# Nanobody replacements against ferric uptake regulation protein

The target was the ferric uptake regulation protein from Hydrogenophilus.

Target sequence: MPQDPIAQTLARYGRVTAARWWALAILREAKQPLTPDELFAATTAATPKAPDRVTVYRALDWLVAKGLVRRIAASDRAARFEVASNNPAHAHFLCTTCGRTWCLPPHPTPWPPLPDGFVPREAELVIRGQCAHCH

Starting nanobody, numbered sequentially along the chain: QVQLQESGGGLVQPGGSLRLSCAASGSTVSNKFIGWYRQDPGKGRELVALILTTGVTDYAGSVKGRFTISRDNAKNTVYLEMSSLKPEDTAVYYCNAVLYGSNYDDEEFWGQGTQVTVSS

Modelled complex:
């Protein structure tokens, strides 16, 4: 019965585990990129049989390794993660004071000249600073 | 085959510092989940620190602020810097690596362990 699109997606890349399922499900519903701690807390709140912290962190790492989730270039305090999409226009503003992240309007980021033989796969723009409330 | 070799353990006084190393061969550390675990006699291994393939780190509450995990891809080595050591930190420390497989086969590797003893 193909009524579980999360399980179907995961099964294309490897074993479907509860931790992988919940991590992907929560990140798909999230309104903004999450830190690993926020993902762990959301998983714990979502199910009484929540995976432990290491298991959630390994599931997140697996999702990134398989290309289902991407890391947003983030502050030194915490990385943030979101579902990878086919939309290539990914720009974010990170407030280094409050930690909030905004999705910026798409803006083409020209590739810098690359050495011969380099094949670009992805580019992202992260602007770090202080938001209107923190400066 | 992937092999992990820990080093840097030893005897140290309370408040002292040590640096553990986990040198990998047969594969790189840059594409793996790496963890440091420790084990008291008769107990299971407990997580001390981890570093994700993305570079994200996490720590057990009992060591947070005192221990730092890092990865040196050029030397294919993961480090655990330990400071403000306490007698409770006495244990055998193990390096652990997880390689994510393509067909449901995640592979897990362990080193042989290195003894850390903190005593006055």
């Amino acid at each position: 019965m193909p009524q579980d699109p999360i399980a179907q997606t995961l099964a294309r890349y490897g074993r479907v585990t509860a931790a992988r399922w919940w991590a992907l499900a929560i990140l798909r519903e999230a309104k903004q990129p999450l830190t690993p701690d926020e993902l762990f807390a959301a998983t714990t709140a979502a199910t009484p049989k929540a995976p432990d912290r290491v298991t959630v962190y390994r599931a997140l790492d697996w999702l990134v390794a398989k290309g289902l989730v991407r890391r947003i270039a983030a502050s030194d305090r915490a990385a943030r993660f979101e579902v990878a999409s086919n939309n290539p226009a990914h720009a974010h503003f990170l407030c280094t004071t409050c930690g909030r992240t905004w999705c910026l309007p798409p803006h083409p980021t020209p590739w810098p000249p690359l050495p011969d033989g380099f094949v670009p796969r992805e580019a992202e723009l992260v602007i770090r600073g202080q938001c209107a409330h923190c400066h | 085959q992937v092999q992990l070799q820990e080093s840097g353990g030893g005897l140290v006084q309370p408040g002292g510092s040590l640096r553990l190393s986990c040198a990998a061969s047969g594969s790189t550390v840059s594409n793996k989940f790496i963890g440091w675990y420790r084990q008291d006699p008769g107990k299971g291994r407990e997580l001390v620190a981890l570093i994700l393939t993305t570079g994200v780190t996490d720590y057990a509450g009992s060591v947070k602020g005192r221990f730092t995990i890092s990865r040196d891809n050029a030397k294919n080595t993961v480090y655990l810097e330990m400071s403000s050591l306490k007698p409770e930190d006495t244990a055998v420390y193990y390096c652990n690596a997880v390689l994510y497989g393509s067909n449901y086969d995640d592979e897990e590797f362990w080193g042989q362990g290195t003894q850390v003893t903190v005593s006055s």

All structures and binding effects here were computed, not measured.

## 1. L52N

Binder Leu52, in CDR2, packed against target Tyr57 and Asp61. Predicted affinity for the L52N mutant fell sharply. No reliable pose emerged, possibly because a polar amide is costly to bury beside the tyrosine ring. The starting design remained the template.

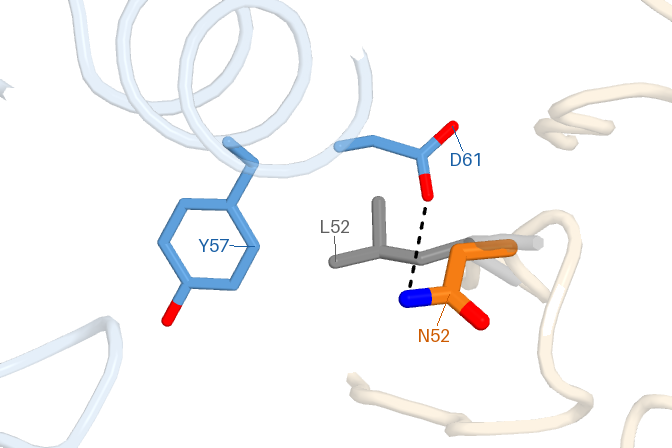
L52N beside target Tyr57 and Asp61, with the old side chain gray, the new one orange and target residues blue. Dashes in these pictures mark polar contacts in a single prediction; the description keeps to bonds found in a majority of the models.

## 2. L52K

The same leucine, resting on target Tyr57 and Asp61, was changed to lysine. The replacement greatly weakened predicted affinity and was dropped. The model could not place the mutant with confidence, so the chance of pairing with Asp61 apparently did not compensate for a long, charged side chain.

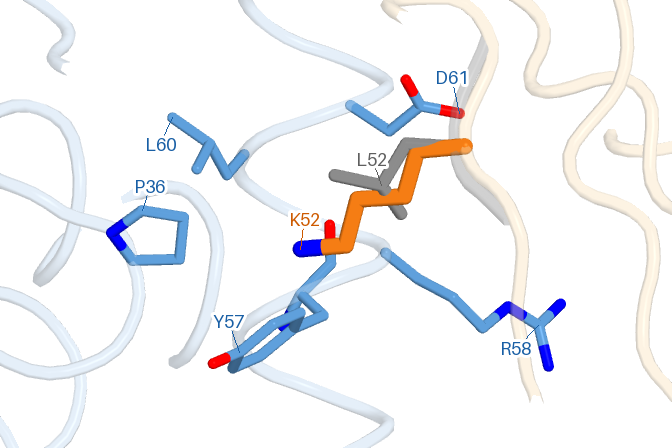
L52K laid onto the earlier design's pose, with target Pro36, Tyr57, Arg58, Leu60 and Asp61.

## 3. V56M

Binder Val56, in CDR2, touched Phe81 on a target strand. Per the model, V56M probably lowered affinity, and valine was retained. Methionine kept that contact and reached target Pro36, but binder Leu50 lost its packing on target Tyr57. The longer side chain may have disturbed the neighboring fit.

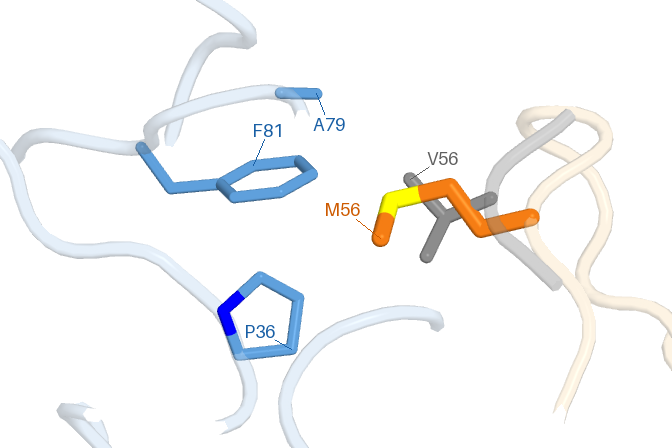
V56M with target Pro36, Ala79 and Phe81.

## 4. F33I

Binder Phe33, in CDR1, lay against Arg58 on a target helix. The binding outlook for F33I was strongly negative in the model, leaving the template unchanged. Isoleucine still touched Arg58, and binder Thr54 gained hydrogen bonds to target Asp61, while binder Leu50 left target Tyr57. A branched aliphatic group was probably a poor substitute for a flat ring against arginine.

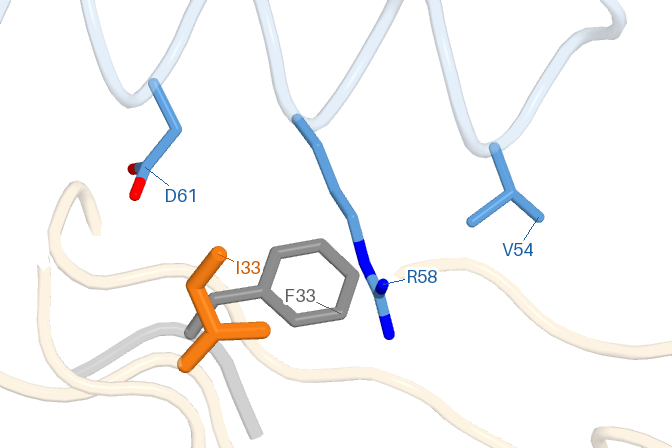
F33I with target Val54, Arg58 and Asp61.

## 5. L52R

Arginine was introduced at binder Leu52, which contacted target Tyr57 and Asp61. Predicted affinity dropped steeply, and leucine stayed. As with asparagine and lysine, the binding mode was unresolved, suggesting that this site disfavored polar and charged groups despite the nearby aspartate.

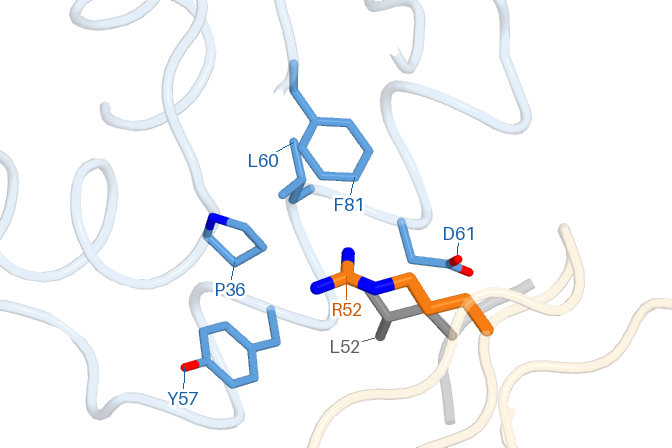
L52R with target Pro36, Tyr57, Leu60, Asp61 and Phe81.

## 6. T53N

Binder Thr53, in CDR2, packed on target Asp61 and hydrogen-bonded to it through both backbone and side chain. T53N weakened predicted affinity and was not kept. Asparagine preserved these interactions and added a bond to the Asp61 backbone, while binder Tyr104 lost contact with target Arg15. The local contacts did not explain the decline.

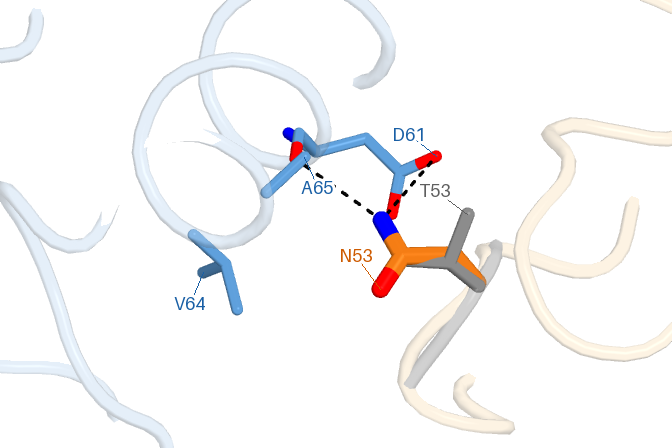
T53N with target Asp61, Val64 and Ala65.

## 7. T28P

Binder Thr28, in CDR1, had no persistent contact with the target. According to the model, T28P probably boosted affinity, and this mutant became the template. Proline made no steady contact either, but binder Tyr100 gained packing on target Arg58. Because proline restricts the backbone, it may have held CDR1 in a favorable shape.

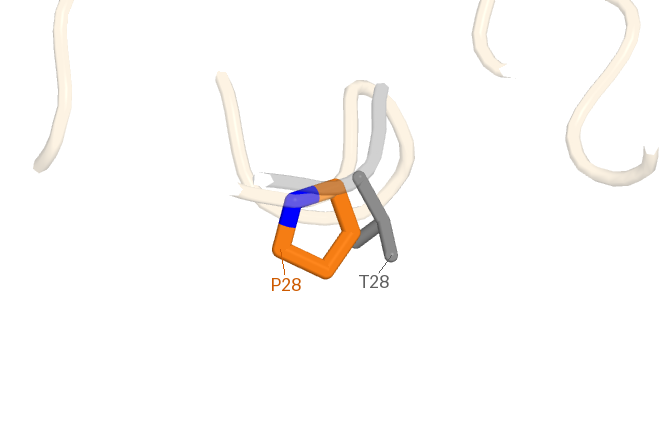
T28P, with no target residue close enough to be drawn.

## 8. F33Q

In the new template, binder Phe33 touched target Val54, Tyr57, Arg58 and Asp61. The predicted binding outlook for F33Q was very poor, and phenylalanine was retained. Glutamine contacted only Arg58, forming a hydrogen bond, as did binder Tyr37. Binder Val98 and Tyr100 both lost their packing on that arginine. The new polar bonds seemingly could not replace the ring's broad coverage.

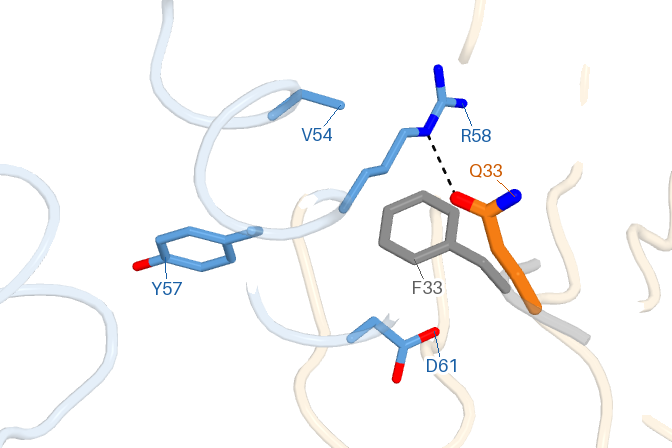
F33Q with target Val54, Tyr57, Arg58 and Asp61.

## 9. L50I

Binder Leu50, in CDR2, rested on target Val54. Predicted affinity for the L50I mutant stayed about the same, so the template stood. Isoleucine touched both Val54 and Tyr57 of the target, while binder Phe33 lost Tyr57 and binder Val98 lost target Arg58. The similar hydrophobic side chain appeared to redistribute packing without net benefit.

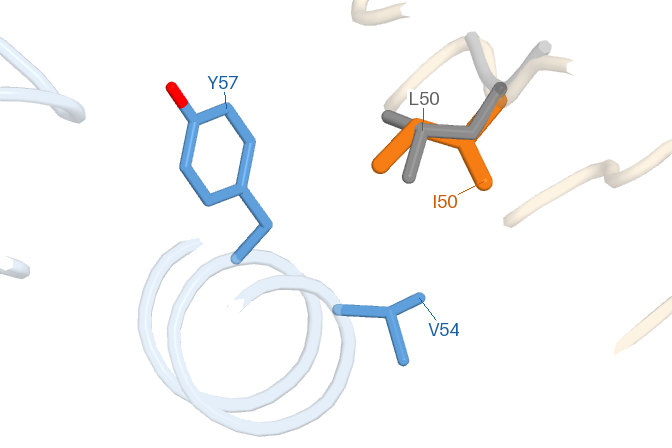
L50I with target Val54 and Tyr57.

## 10. N96D

Binder Asn96, in CDR3, made no lasting target contact. N96D left predicted affinity essentially as it was and was not adopted. Aspartate also stayed unengaged, forming no stable salt bridge with nearby target Arg58, which probably explained the lack of effect.

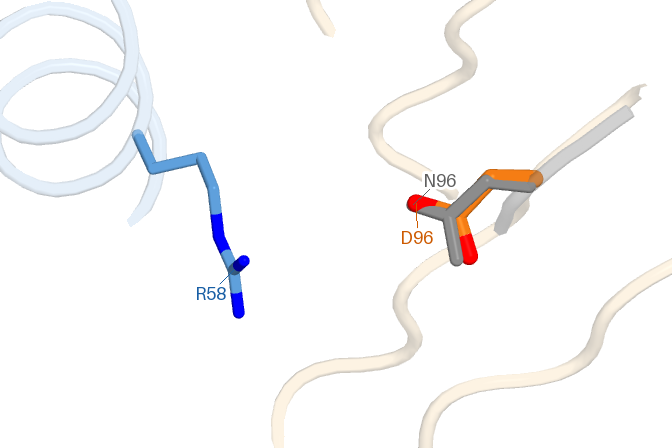
N96D with target Arg58.

## 11. Y100D

Binder Tyr100, in CDR3, packed against target Arg58, Asp61, Trp62 and Ala65 and hydrogen-bonded to Asp61. In the model, Y100D probably lowered affinity severely, and it was discarded. No dependable complex was obtained. Aspartate removed a large aromatic surface and may also have been repelled by Asp61.

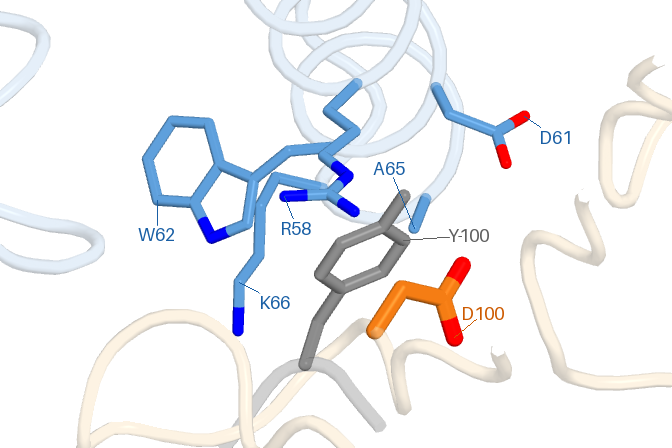
Y100D with target Arg58, Asp61, Trp62, Ala65 and Lys66.

## 12. F33V

Valine replaced binder Phe33, whose ring spanned target Val54, Tyr57, Arg58 and Asp61. The computed binding outlook was strongly unfavorable, and the template was kept. Valine only grazed Arg58 and Asp61, and binder Val98 and Tyr100 again lost Arg58. Binder Thr54 gained bonds to Asp61 but lost its backbone bond to target Arg71. Together with isoleucine and glutamine, this pointed to a need for a large aromatic residue.

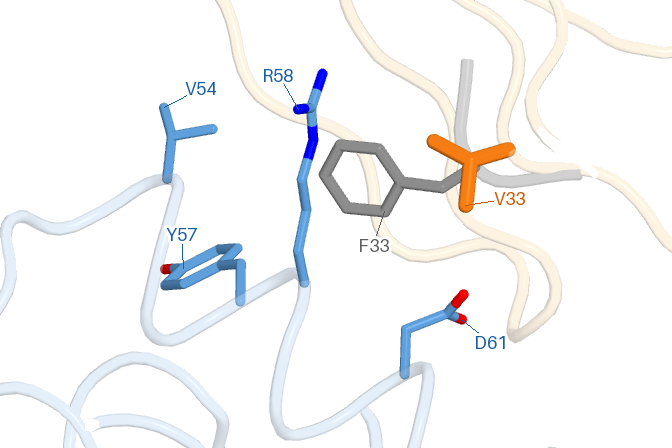
F33V with target Val54, Tyr57, Arg58 and Asp61.

## 13. L50D

Binder Leu50, in contact with target Val54, was changed to aspartate. Predicted affinity went down substantially, and the replacement was set aside. Aspartate scarcely reached Val54, and binder Phe33 lost target Tyr57, although binder Tyr37 gained a hydrogen bond to target Arg58. A short, charged group was probably ill suited to this hydrophobic patch.

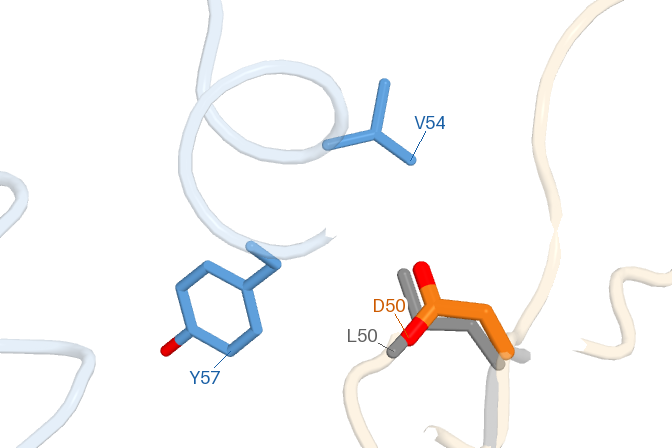
L50D with target Val54 and Tyr57.

## 14. T53R

Arginine replaced binder Thr53, a hydrogen-bonding and packing partner of target Asp61. The change left predicted affinity roughly level, so threonine stayed. Arginine kept the backbone bond to Asp61, lacked the side-chain bond and packed on target Ala65 instead. Binder Phe33 and Tyr100 lost some packing. Since asparagine had bonded more extensively yet fared worse, side-chain hydrogen bonding did not account for the results here.

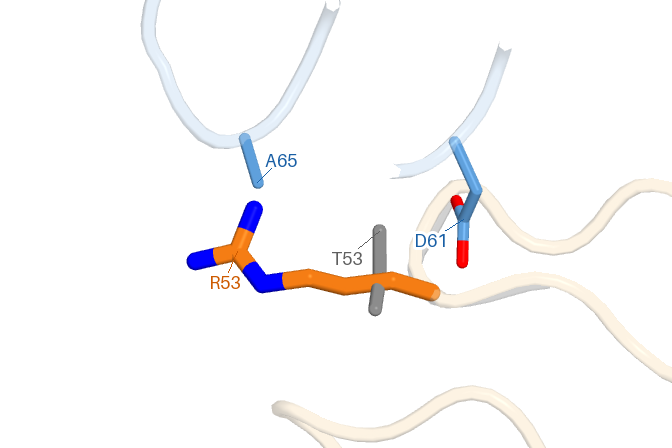
T53R with target Asp61 and Ala65.

## 15. L50Y

Tyrosine was placed at binder Leu50, which packed on target Val54. Per the model, L50Y probably did little to alter affinity, and it was not carried forward. The ring contacted target Val54 and Tyr57, and binder Val56 also reached Tyr57, while binder Phe33 lost target Tyr57 and Asp61. These shifts may have cancelled out. The position seemed to accept varied shapes that offered a nonpolar surface.

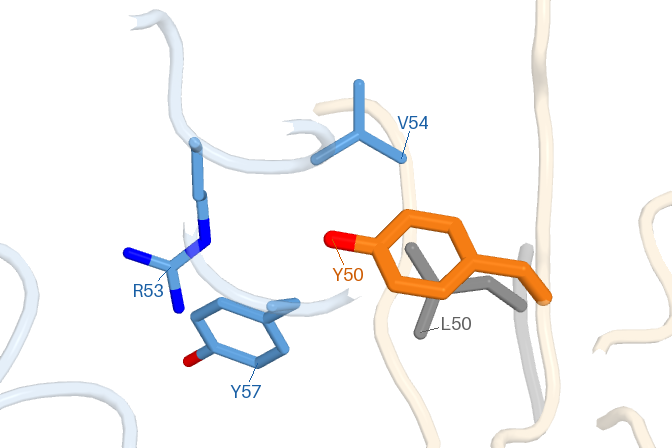
L50Y with target Arg53, Val54 and Tyr57.

## 16. D106L

Binder Asp106, in CDR3, formed a salt bridge with target Arg20. The predicted binding outlook for D106L was decidedly negative, and aspartate was retained. The mutant's position on the target was uncertain. Leucine cannot pair with arginine's charge, so the salt bridge had probably helped anchor CDR3.

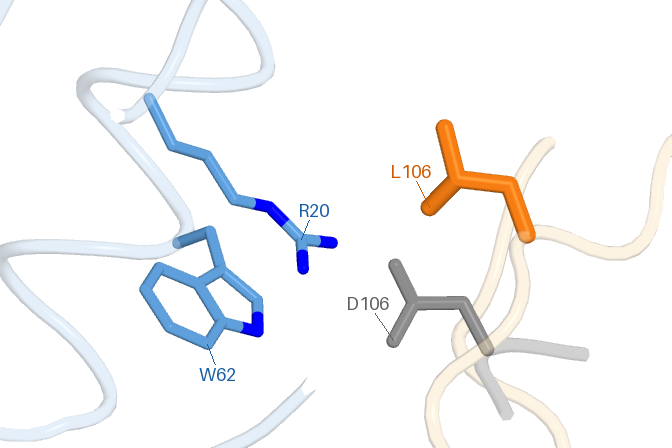
D106L with target Arg20 and Trp62.

## 17. L52A

Alanine replaced binder Leu52, which still packed on target Tyr57 and Asp61. Predicted affinity went up, and L52A joined T28P in the template. Alanine touched only Asp61, but binder Val56 gained packing on target Pro36 and Tyr57, and the binder Thr54 backbone gained a hydrogen bond to Asp61. A small nonpolar group may have let CDR2 settle closer without the burial cost of asparagine, lysine or arginine.

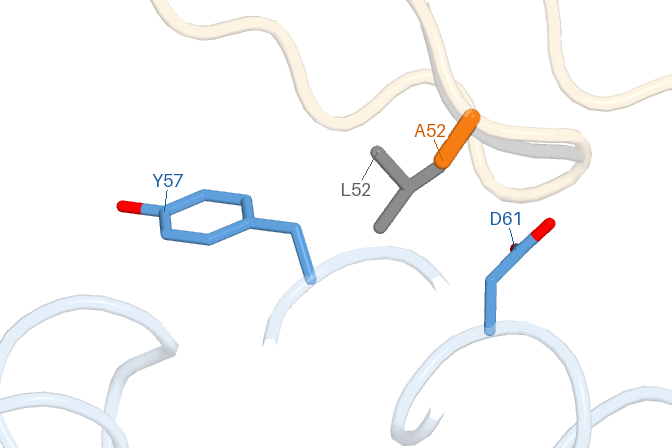
L52A with target Tyr57 and Asp61.

## Final design

The best design was T28P/L52A. Its predicted binding was far better than that of the starting nanobody, and its interface was modeled with confidence.

Final sequence: QVQLQESGGGLVQPGGSLRLSCAASGSPVSNKFIGWYRQDPGKGRELVALIATTGVTDYAGSVKGRFTISRDNAKNTVYLEMSSLKPEDTAVYYCNAVLYGSNYDDEEFWGQGTQVTVSS

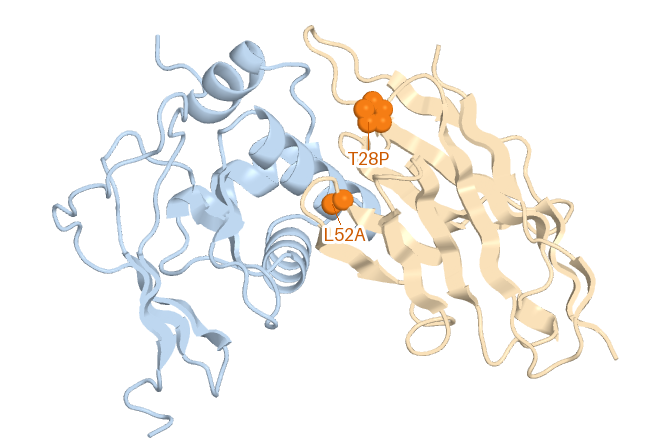
The final complex, with the target pale blue, the binder pale orange and side chains that differ from the start as orange spheres.

## What the predictions favored

The modeled interface centered on the target's helical surface from Val54 to Lys66. The predictions favored aromatic residues at binder positions 33 and 100, both covering target Arg58 and Asp61, and an acidic residue at binder position 106 opposite target Arg20.

In CDR2, they favored a small nonpolar residue at 52, a nonpolar surface at 50 against target Val54 and Tyr57, and compact valine at 56 beside target Phe81. Threonine or arginine served at 53, where the backbone bonded to target Asp61. Proline at binder position 28 helped without steady target contact. Salt bridges from binder Asp58 to target Arg53 and from binder Asp105 to target Arg15 were also present, but went untested.

The predictions argued against removing either aromatic ring or the charge at binder position 106, and against polar or charged groups at 52, aspartate at 50, asparagine at 53 and methionine at 56. An added hydrogen bond or a nearby opposite charge was not by itself enough to raise predicted affinity.